Reading a Mixed Surface: Edits to a Three-Helix Binder for TsaE

The surface this binder covers has two characters at once. Glutamates crowd one side of it, prolines and leucines form a firm, greasy ridge through the middle, and an arginine and a histidine sit on strands along the edge. A binder here has to answer charge with charge and still bury something oily.

The target is the tRNA threonylcarbamoyladenosine biosynthesis protein TsaE from Bacteroidota, which takes part in a widespread modification of transfer RNA. The structures and the binding outcomes below all come from a prediction model, and none of them has been measured.

Target sequence: MELLVKHPRELDACARALLQTPDLPRVWTFSGPLGAGKTALIQALCRQLGVEEPVTSPTFALINVYACSPDFGGSVFHIDLYRLESVEEALQLGIEEYLDSGRFCFIEWPELLEPLLPERCAHVRIEPLEDSSRKILFLLD

Starting binder sequence: DEERRIRRYRRMFEGFTREELEELLEMYEEWYVKFMKKRENGEDPEKIDRILRRLRILIKVIKELLKEREQ

Predicted complex (target, then binder):
């Protein structure tokens, strides 16, 4: 699936459209160049899931947990692996429990965790275009 | 579908520096050794085989990307 986002105000509609995908995996990876809008799209997705608190990138904490609508499992995990230094660190944090929980996991910088991802994931690629719009590529495993 | 996964990994690594790719390579190679030991010990073989397959592809892709940048 490919979506075009011309303005940040369109992100909520984009997020809603992605969440309507049939047979949707709950572990999602987010890739694209720095400043492409990965966190902004995650914020929009969290809003559609009923997260009411501010969603910020979990830089030093690696994982933030947010309460969401019971219809979506009651919690959402926002994972940012930018500062992860080793596999052992990820395993000591219990990252596999989050990935196997059945809850939505939105993963920025997924490269470090790629070998451990579940068999079926959603992969989001955000590509900036010359006119400041964004192309959103959505691929299911 | 190894070809689809190779294409996804190549796109995933776009924008990474040589130094970042070298760090990932070292880390993935360490993972491979650790998960080979887990496989040898009889741990969850279906899951471990999936992890090892992904690691082989990731290592292959990074090595190819590093060679391309030497030219």
């Amino acid at each position: 699936m490919e979506l075009l986002v011309k303005h940040p105000r369109e992100l909520d509609a984009c997020a809603r459209a992605l969440l309507q995908t049939p047979d949707l995996p709950r572990v999602w990876t987010f890739s694209g160049p720095l400043g492409a809008g990965k966190t902004a799209l995650i914020q929009a997705l969290c809003r559609q899931l009923g997260v009411e608190e501010p969603v910020t990138s979990p830089t030093f904490a690696l994982i933030n947990v947010y309460a969401c609508s019971p219809d979506f499992g009651g919690s959402v995990f926002h994972i940012d692996l930018y500062r992860l230094e080793s596999v052992e660190e990820a395993l000591q944090l219990g990252i596999e429990e989050y990935l196997d929980s059945g809850r939505f996991c939105f993963i920025e910088w997924p490269e470090l965790l790629e070998p451990l991802l579940p068999e079926r994931c959603a992969h989001v690629r955000i590509e900036p275009l010359e006119d400041s719009s964004r192309k959103i590529l959505f691929l299911l495993d | 579908d190894e070809e689809r996964r190779i294409r996804r990994y190549r796109r995933m690594f776009e924008g990474f520096t040589r130094e970042e790719l070298e760090e990932l390579l070292e880390m993935y190679e360490e993972w491979y050794v650790k998960f080979m030991k887990k496989r040898e010990n009889g741990e969850d073989p279906e899951k471990i085989d999936r992890i090892l397959r992904r690691l082989r592809i990731l290592i292959k892709v990074i090595k190819e990307l590093l060679k391309e940048r030497e030219q």

The binder is a 71-residue bundle of three helices. In the starting design, helix 1 brings arginines to the target's E114 and R125, helix 2 lays W31 across the target's V87, L112, P115 and L116, and helix 3 sets I51, R54, L55 and L58 around the target's P115. Each candidate below edits the working design, meaning the best one predicted up to that point.

The first candidate carries R8->S and Y9->H, neighbors on helix 1. R8 forms a salt bridge with the target's E114 and rests on H123, while Y9 hydrogen-bonds to E114 and lies against it. This candidate is a far poorer predicted binder, so the working design stays as it is. S8 has no steady contact with the target, H9 has only a light one with E114, and the salt bridge from the binder's R5 to E114 goes too. The likely reason is that an acidic residue has lost its positively charged partners.

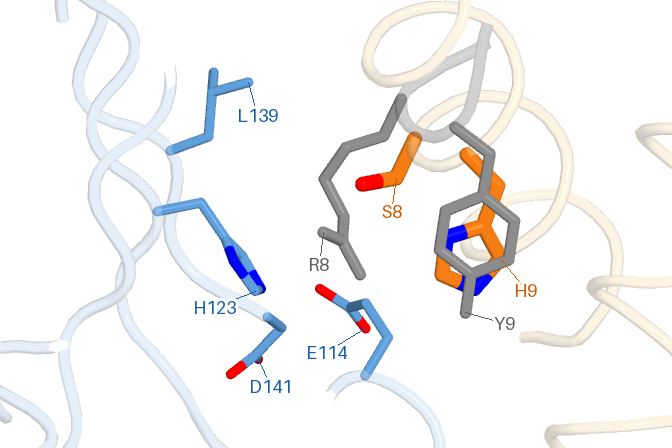
Close-up of R8->S and Y9->H beside the target's E114, H123, L139 and D141, with the old side chains in gray, the new ones in orange and the target's residues in blue. Throughout, dashed lines are the polar contacts of just the one model drawn; only those that persist from model to model count as bonds in the text.

Next come R11->M and E14->S, further along helix 1. R11 reaches the target's E127 with a salt bridge, but it also sits near R125, another positive charge. E14 forms a salt bridge with that same R125. With both edits in place, the candidate is a better predicted binder, and both are carried forward. M11 keeps the backbone hydrogen bond to R125 and now rests against its side chain, S14 hydrogen-bonds to R125, and R8 gains a salt bridge with the target's D141. Relief of the repulsion between two arginines may be part of the gain, though the edits were not tested apart.

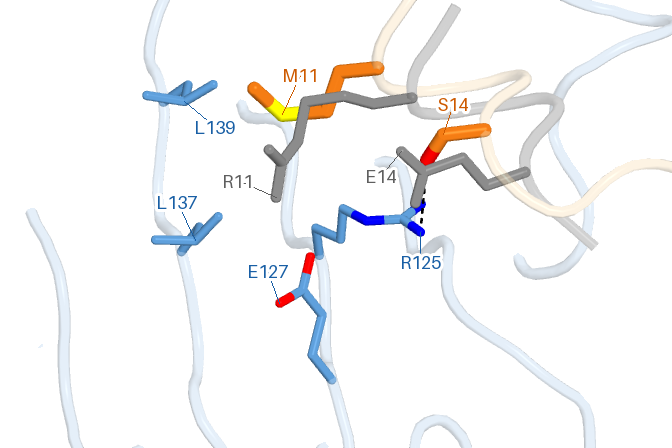
Close-up of R11->M and E14->S with the target's R125, E127, L137 and L139.

M12->Y and R50->M pair a change on helix 1 with one on helix 3. M12 lies against the target's E111 and E114; R50 lies against E119 and forms a salt bridge with it. The result is expected to be a much weaker binder, and neither edit is kept. Y12 gains a hydrogen bond to E111 and touches S31, but M50 has only a faint contact with P115, and the binder's Y28 and I51 both come away from P115. Methionine has no charge to offer E119, which probably contributes.

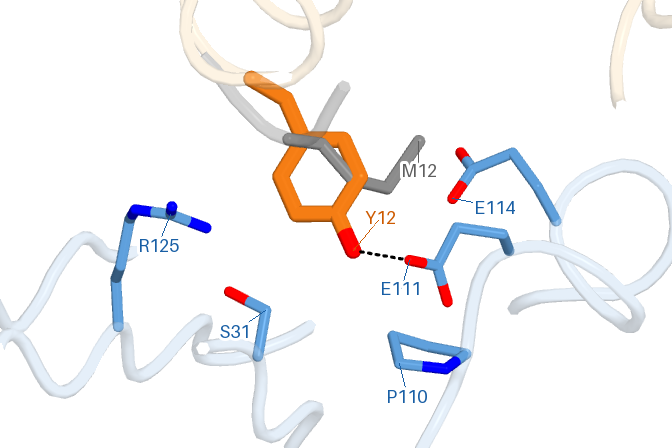
Close-up of M12->Y with the target's S31, P110, E111, E114 and R125.

The next candidate combines R4->A, near the start of helix 1, with K34->E on helix 2. R4 hydrogen-bonds to the backbone of the target's L140, and K34 forms a salt bridge with E88. The prediction hardly moves: this candidate is about as good a predicted binder as the working design, which is left unchanged. A4 has no steady contact, and E34 now sits near a glutamate of the same charge. Those contacts alone would suggest a loss, so they don't explain the near tie; perhaps neither position carries much of the predicted binding.

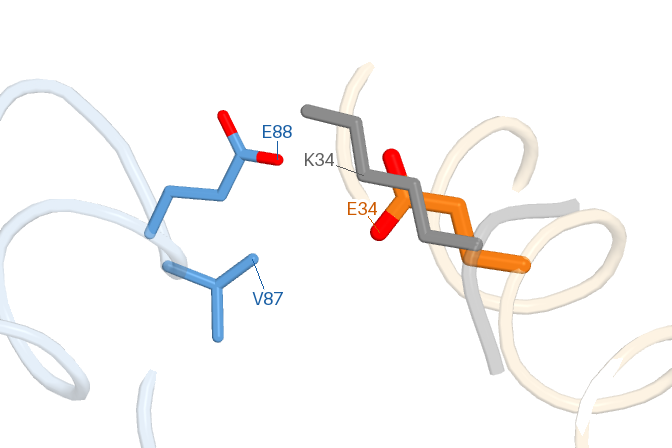
Close-up of K34->E with the target's V87 and E88.

S14->N and R54->L come next. S14 hydrogen-bonds to the target's R125. R54, on helix 3, hydrogen-bonds to the backbone of P115, L117 and P118 while lying against P115. Together the edits make a poorer predicted binder, and the working design holds. N14 only grazes R125, and L54 still rests on P115 but reaches none of the backbone. Leucine's side chain cannot hydrogen-bond, which likely accounts for some of the drop, even though R50 picks up a hydrogen bond to the backbone of L117.

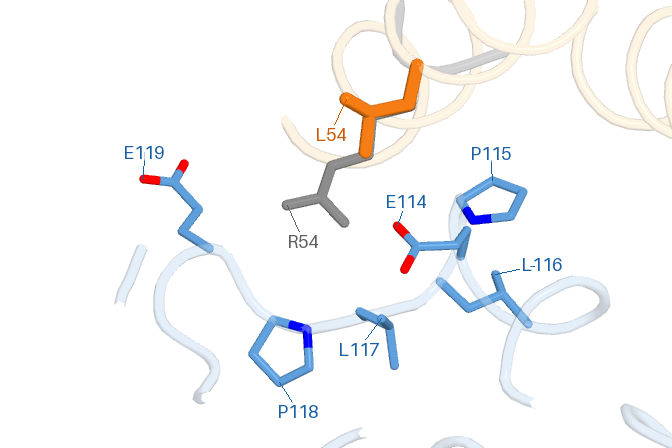
Close-up of R54->L with the target's E114, P115, L116, L117, P118 and E119.

S14->N appears again, this time with I51->H. I51 sits on helix 3 against the target's P115 and L116, and S14 has the same hydrogen bond to R125 as before. This version is also expected to be a weaker binder and is set aside. H51 keeps both neighbors and adds a hydrogen bond to the backbone of P115, so its contacts do not explain the result. N14 again touches R125 only lightly, and that lost hydrogen bond is one possible cause.

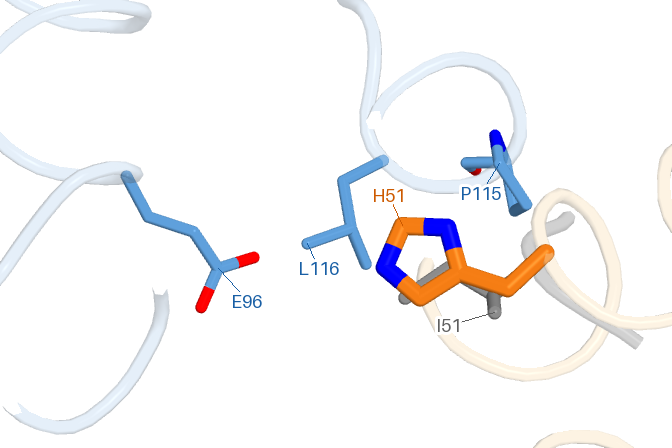
Close-up of I51->H with the target's E96, P115 and L116.

Two aromatic swaps follow: F13->Y at the end of helix 1 and F16->W in the loop after it. Both phenylalanines lie against the target's E111. The candidate is a far poorer predicted binder, and both phenylalanines stay. Yet Y13 and W16 still lie against E111, and the one listed loss is R50's packing against E119, over on helix 3. The contacts leave a drop of this size unexplained.

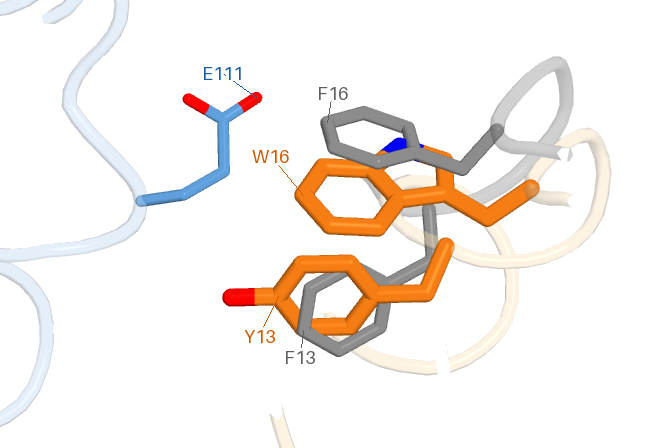
Close-up of F13->Y and F16->W with the target's E111.

R8->S returns, now beside R54->K. In the working design R8 forms salt bridges with the target's E114 and D141, hydrogen-bonds to H123 and rests on it; R54 holds the backbone of P115, L117 and P118. The pair gives a weaker predicted binder, and nothing is carried forward. K54 does well on paper, hydrogen-bonding to the backbone of E114, L117 and P118 and adding a salt bridge with E114. S8 has only light contact with H123 and D141, and R5 loses its salt bridge with E114. The missing charge at position 8 is therefore the likelier cause, though the pairing leaves this unproven.

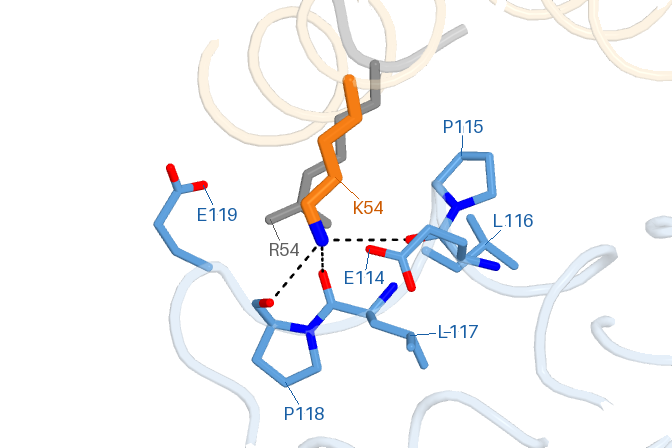
Close-up of R54->K with the target's E114, P115, L116, L117, P118 and E119.

R50->I and R54->T strip both arginines from this face of helix 3. R50 has its salt bridge with the target's E119, and R54 its hydrogen bonds to the backbone of P115, L117 and P118. A poorer predicted binder results, so both arginines remain. I50 still lies against E119, and T54 against E114 and P115, but the salt bridge and the backbone hydrogen bonds are gone. Shorter, uncharged side chains probably cannot replace them.

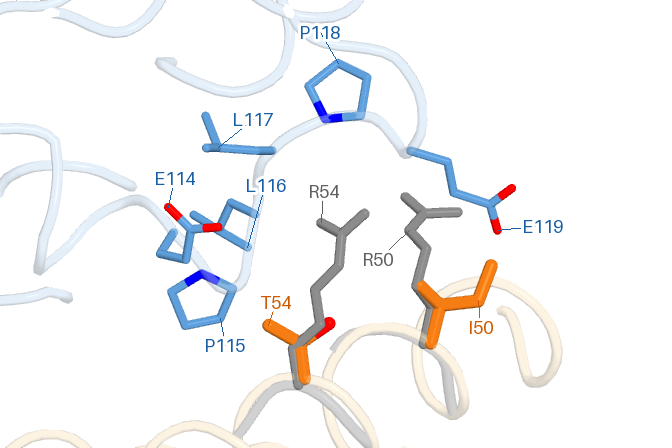
Close-up of R50->I and R54->T with the target's E114, P115, L116, L117, P118 and E119.

The same two positions change again, to R50->E and R54->Y, replacing the same salt bridge and backbone hydrogen bonds. Here the candidate is expected to bind far more weakly, and the working design stands. The model does not settle on a trustworthy placement for the binder, so there are no new contacts to interpret. One plausible factor is that E50 would bring a negative charge toward the target's E119.

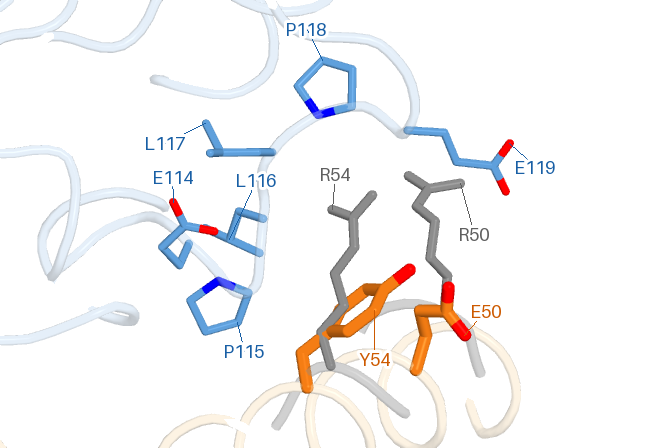
Close-up of R50->E and R54->Y with the target's E114, P115, L116, L117, P118 and E119.

R50->E is then joined by R54->E, so two positive charges that face the target's E119 and the backbone around P115 both become negative. This is a much poorer predicted binder, and it is dropped. E50 ends up near E119, E54 keeps only its packing against P115, and R5 and Y9 both lose their bonds to E114. Repulsion between negative charges is the simplest reading.

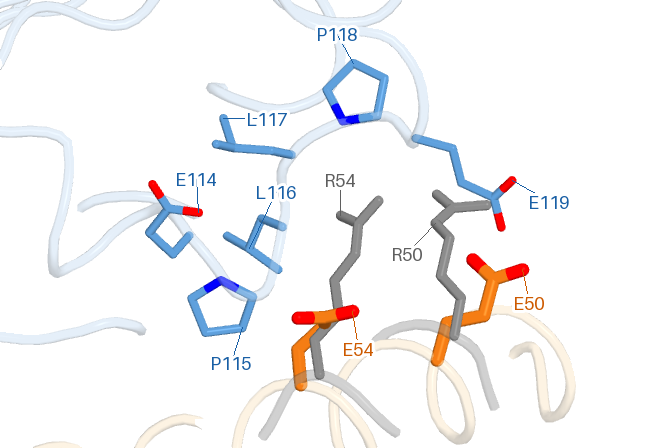
Close-up of R50->E and R54->E with the target's E114, P115, L116, L117, P118 and E119.

M11->I and F16->L trade one greasy side chain for another. M11 rests on the target's R125 and hydrogen-bonds to it through its own backbone; F16 lies against E111. Predicted binding is roughly level with the working design, which is kept. I11 still rests on R125 but without the backbone hydrogen bond, and L16 makes slight contact with E111. Since both positions stay uncharged and oily, a small effect is unsurprising.

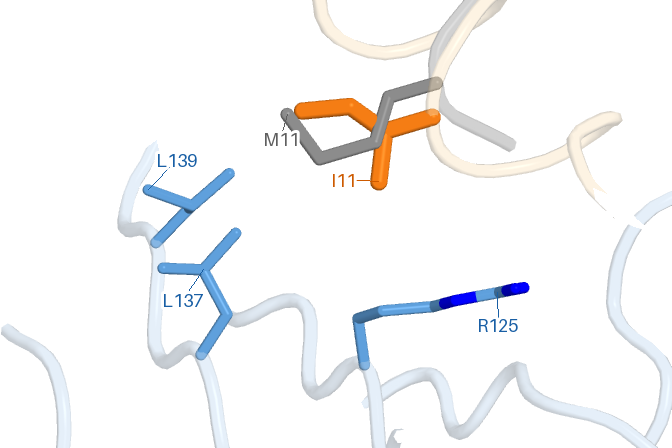
Close-up of M11->I with the target's R125, L137 and L139.

G15->D and I51->A touch the loop and helix 3. G15 has no steady contact with the target, and I51 lies against P115 and L116. Combined, they make a better predicted binder, and both edits join the working design. D15 forms a salt bridge with the target's R125 and rests on P33. A51 keeps P115 but gives up L116, while R54 adds a hydrogen bond to the backbone of E114. The new pairing of opposite charges at R125 is a likely contributor, though the smaller side chain at 51 may help as well.

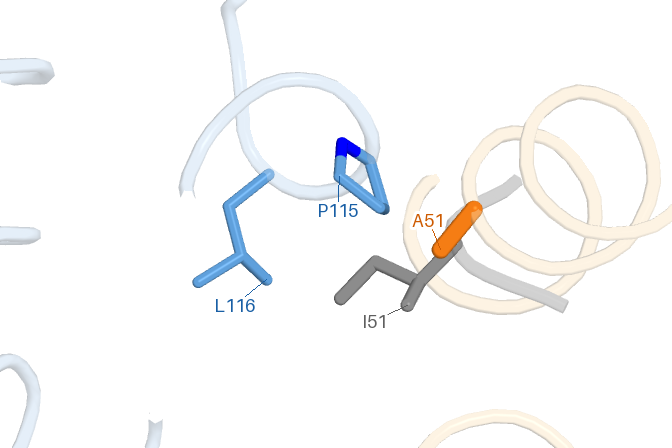
Close-up of I51->A with the target's P115 and L116.

R8->H and K34->Q come next. R8 forms a salt bridge with the target's E114 and hydrogen-bonds to H123; K34 forms a salt bridge with E88. The candidate is expected to be a weaker binder, and both original residues stay. H8 still rests on H123 but no longer engages E114, and Q34 only brushes E88. Two salt bridges to glutamates have gone, which probably matters more than the extra contacts R50 makes with L117 and P118.

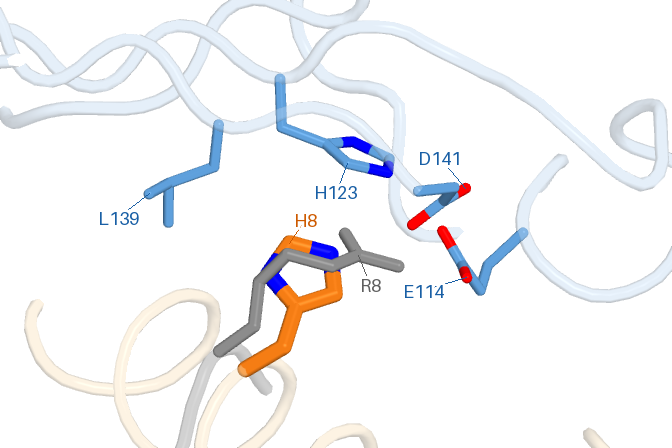
Close-up of R8->H with the target's E114, H123, L139 and D141.

F16->R and A51->F follow. F16 lies against the target's W109 and E111, and A51 against P115. Made together, they yield a far poorer predicted binder, and neither is adopted. R16 does form a salt bridge with E111, and F51 reaches both P115 and L116. Elsewhere, though, F35 comes off L116, K47 loses its salt bridge with D100, and R54 lets go of the backbone of E114. The bulk of F51 may be pushing helix 3 out of place, but the pair leaves that open.

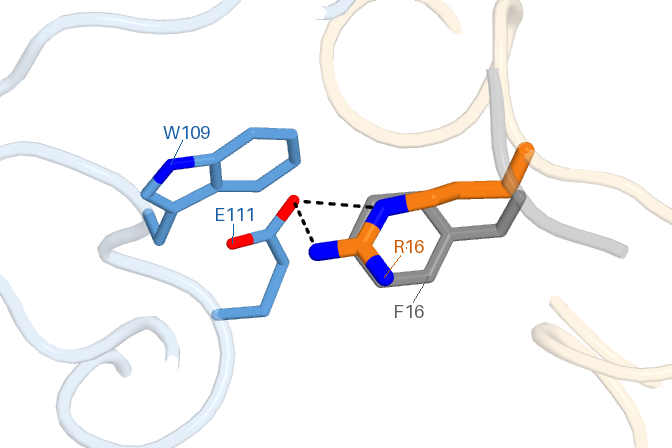
Close-up of F16->R with the target's W109 and E111.

L24->F and M27->A reshape helix 2. L24 lies against the target's E111, and M27 against L112. This candidate is a better predicted binder, and both edits are taken up. F24 now covers E111 and L112 together, while A27 has little contact left. Nearby, W31 leaves L112, P115 and L116 and settles against V87, E88 and L91. The larger aromatic ring at 24 probably makes up for the side chain trimmed at 27, though the two were never separated.

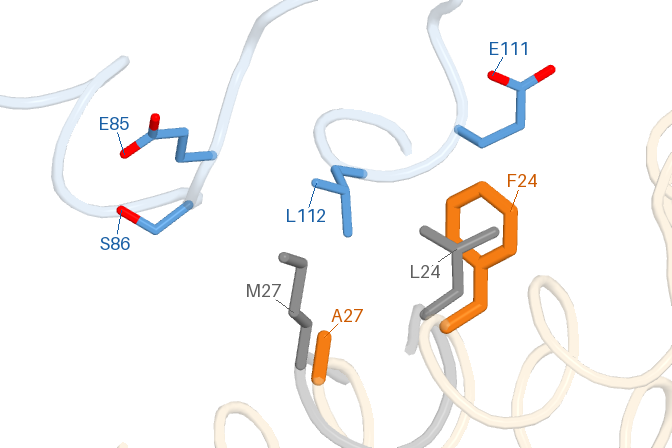
Close-up of L24->F and M27->A with the target's E85, S86, E111 and L112.

That last candidate is the best of the series, and it is predicted to bind far better than the starting design. It carries R11->M, E14->S, G15->D, L24->F, M27->A and I51->A, and the model is confident in its interface.

Best design sequence: DEERRIRRYRMMFSDFTREELEEFLEAYEEWYVKFMKKRENGEDPEKIDRALRRLRILIKVIKELLKEREQ

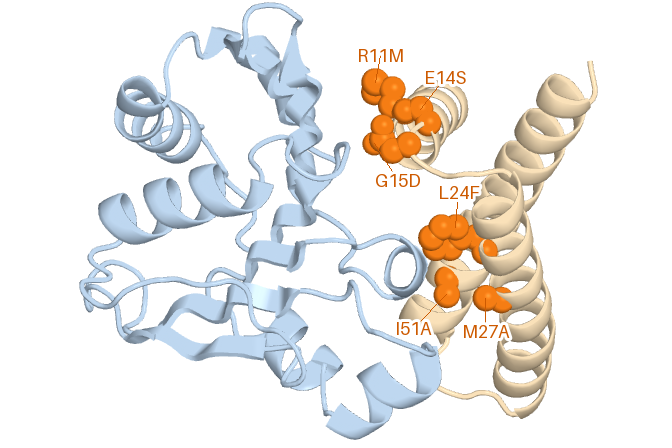
The whole final complex, with the target in pale blue, the binder in pale orange and the side chains that differ from the start as orange spheres.

What does this target want from a binder? Above all, the predictions favor positive charge facing its glutamates. R8 answers E114, and serine or histidine there appears only in poorer candidates. R50 answers E119, and methionine, isoleucine and glutamate all accompany losses. R54 holds the backbone around P115 to P118; leucine, threonine, tyrosine and glutamate come with weaker predictions, while lysine keeps most of the contacts and was never tested without R8->S. At the edge, positions 4 and 34 look more forgiving.

Around the target's R125 the preference reverses. The predictions favor an uncharged, greasy residue at 11, where methionine and isoleucine come out about level, with serine at 14 and aspartate at 15. Asparagine at 14 appears only in poorer candidates, always with a partner edit.

Along the greasy ridge, fit seems to matter more than bulk. Alanine at 51 belongs to a better candidate, while histidine and phenylalanine there belong to poorer ones. Phenylalanine at 24 beside alanine at 27 suits E111 and L112. At 16, phenylalanine or leucine serves, whereas tryptophan and arginine appear in much poorer candidates. The edits to avoid most clearly are negative charges facing E119 and the loss of the arginine that faces E114. Because every candidate changed two residues at once, these remain tendencies in the predictions, not proven rules for single positions.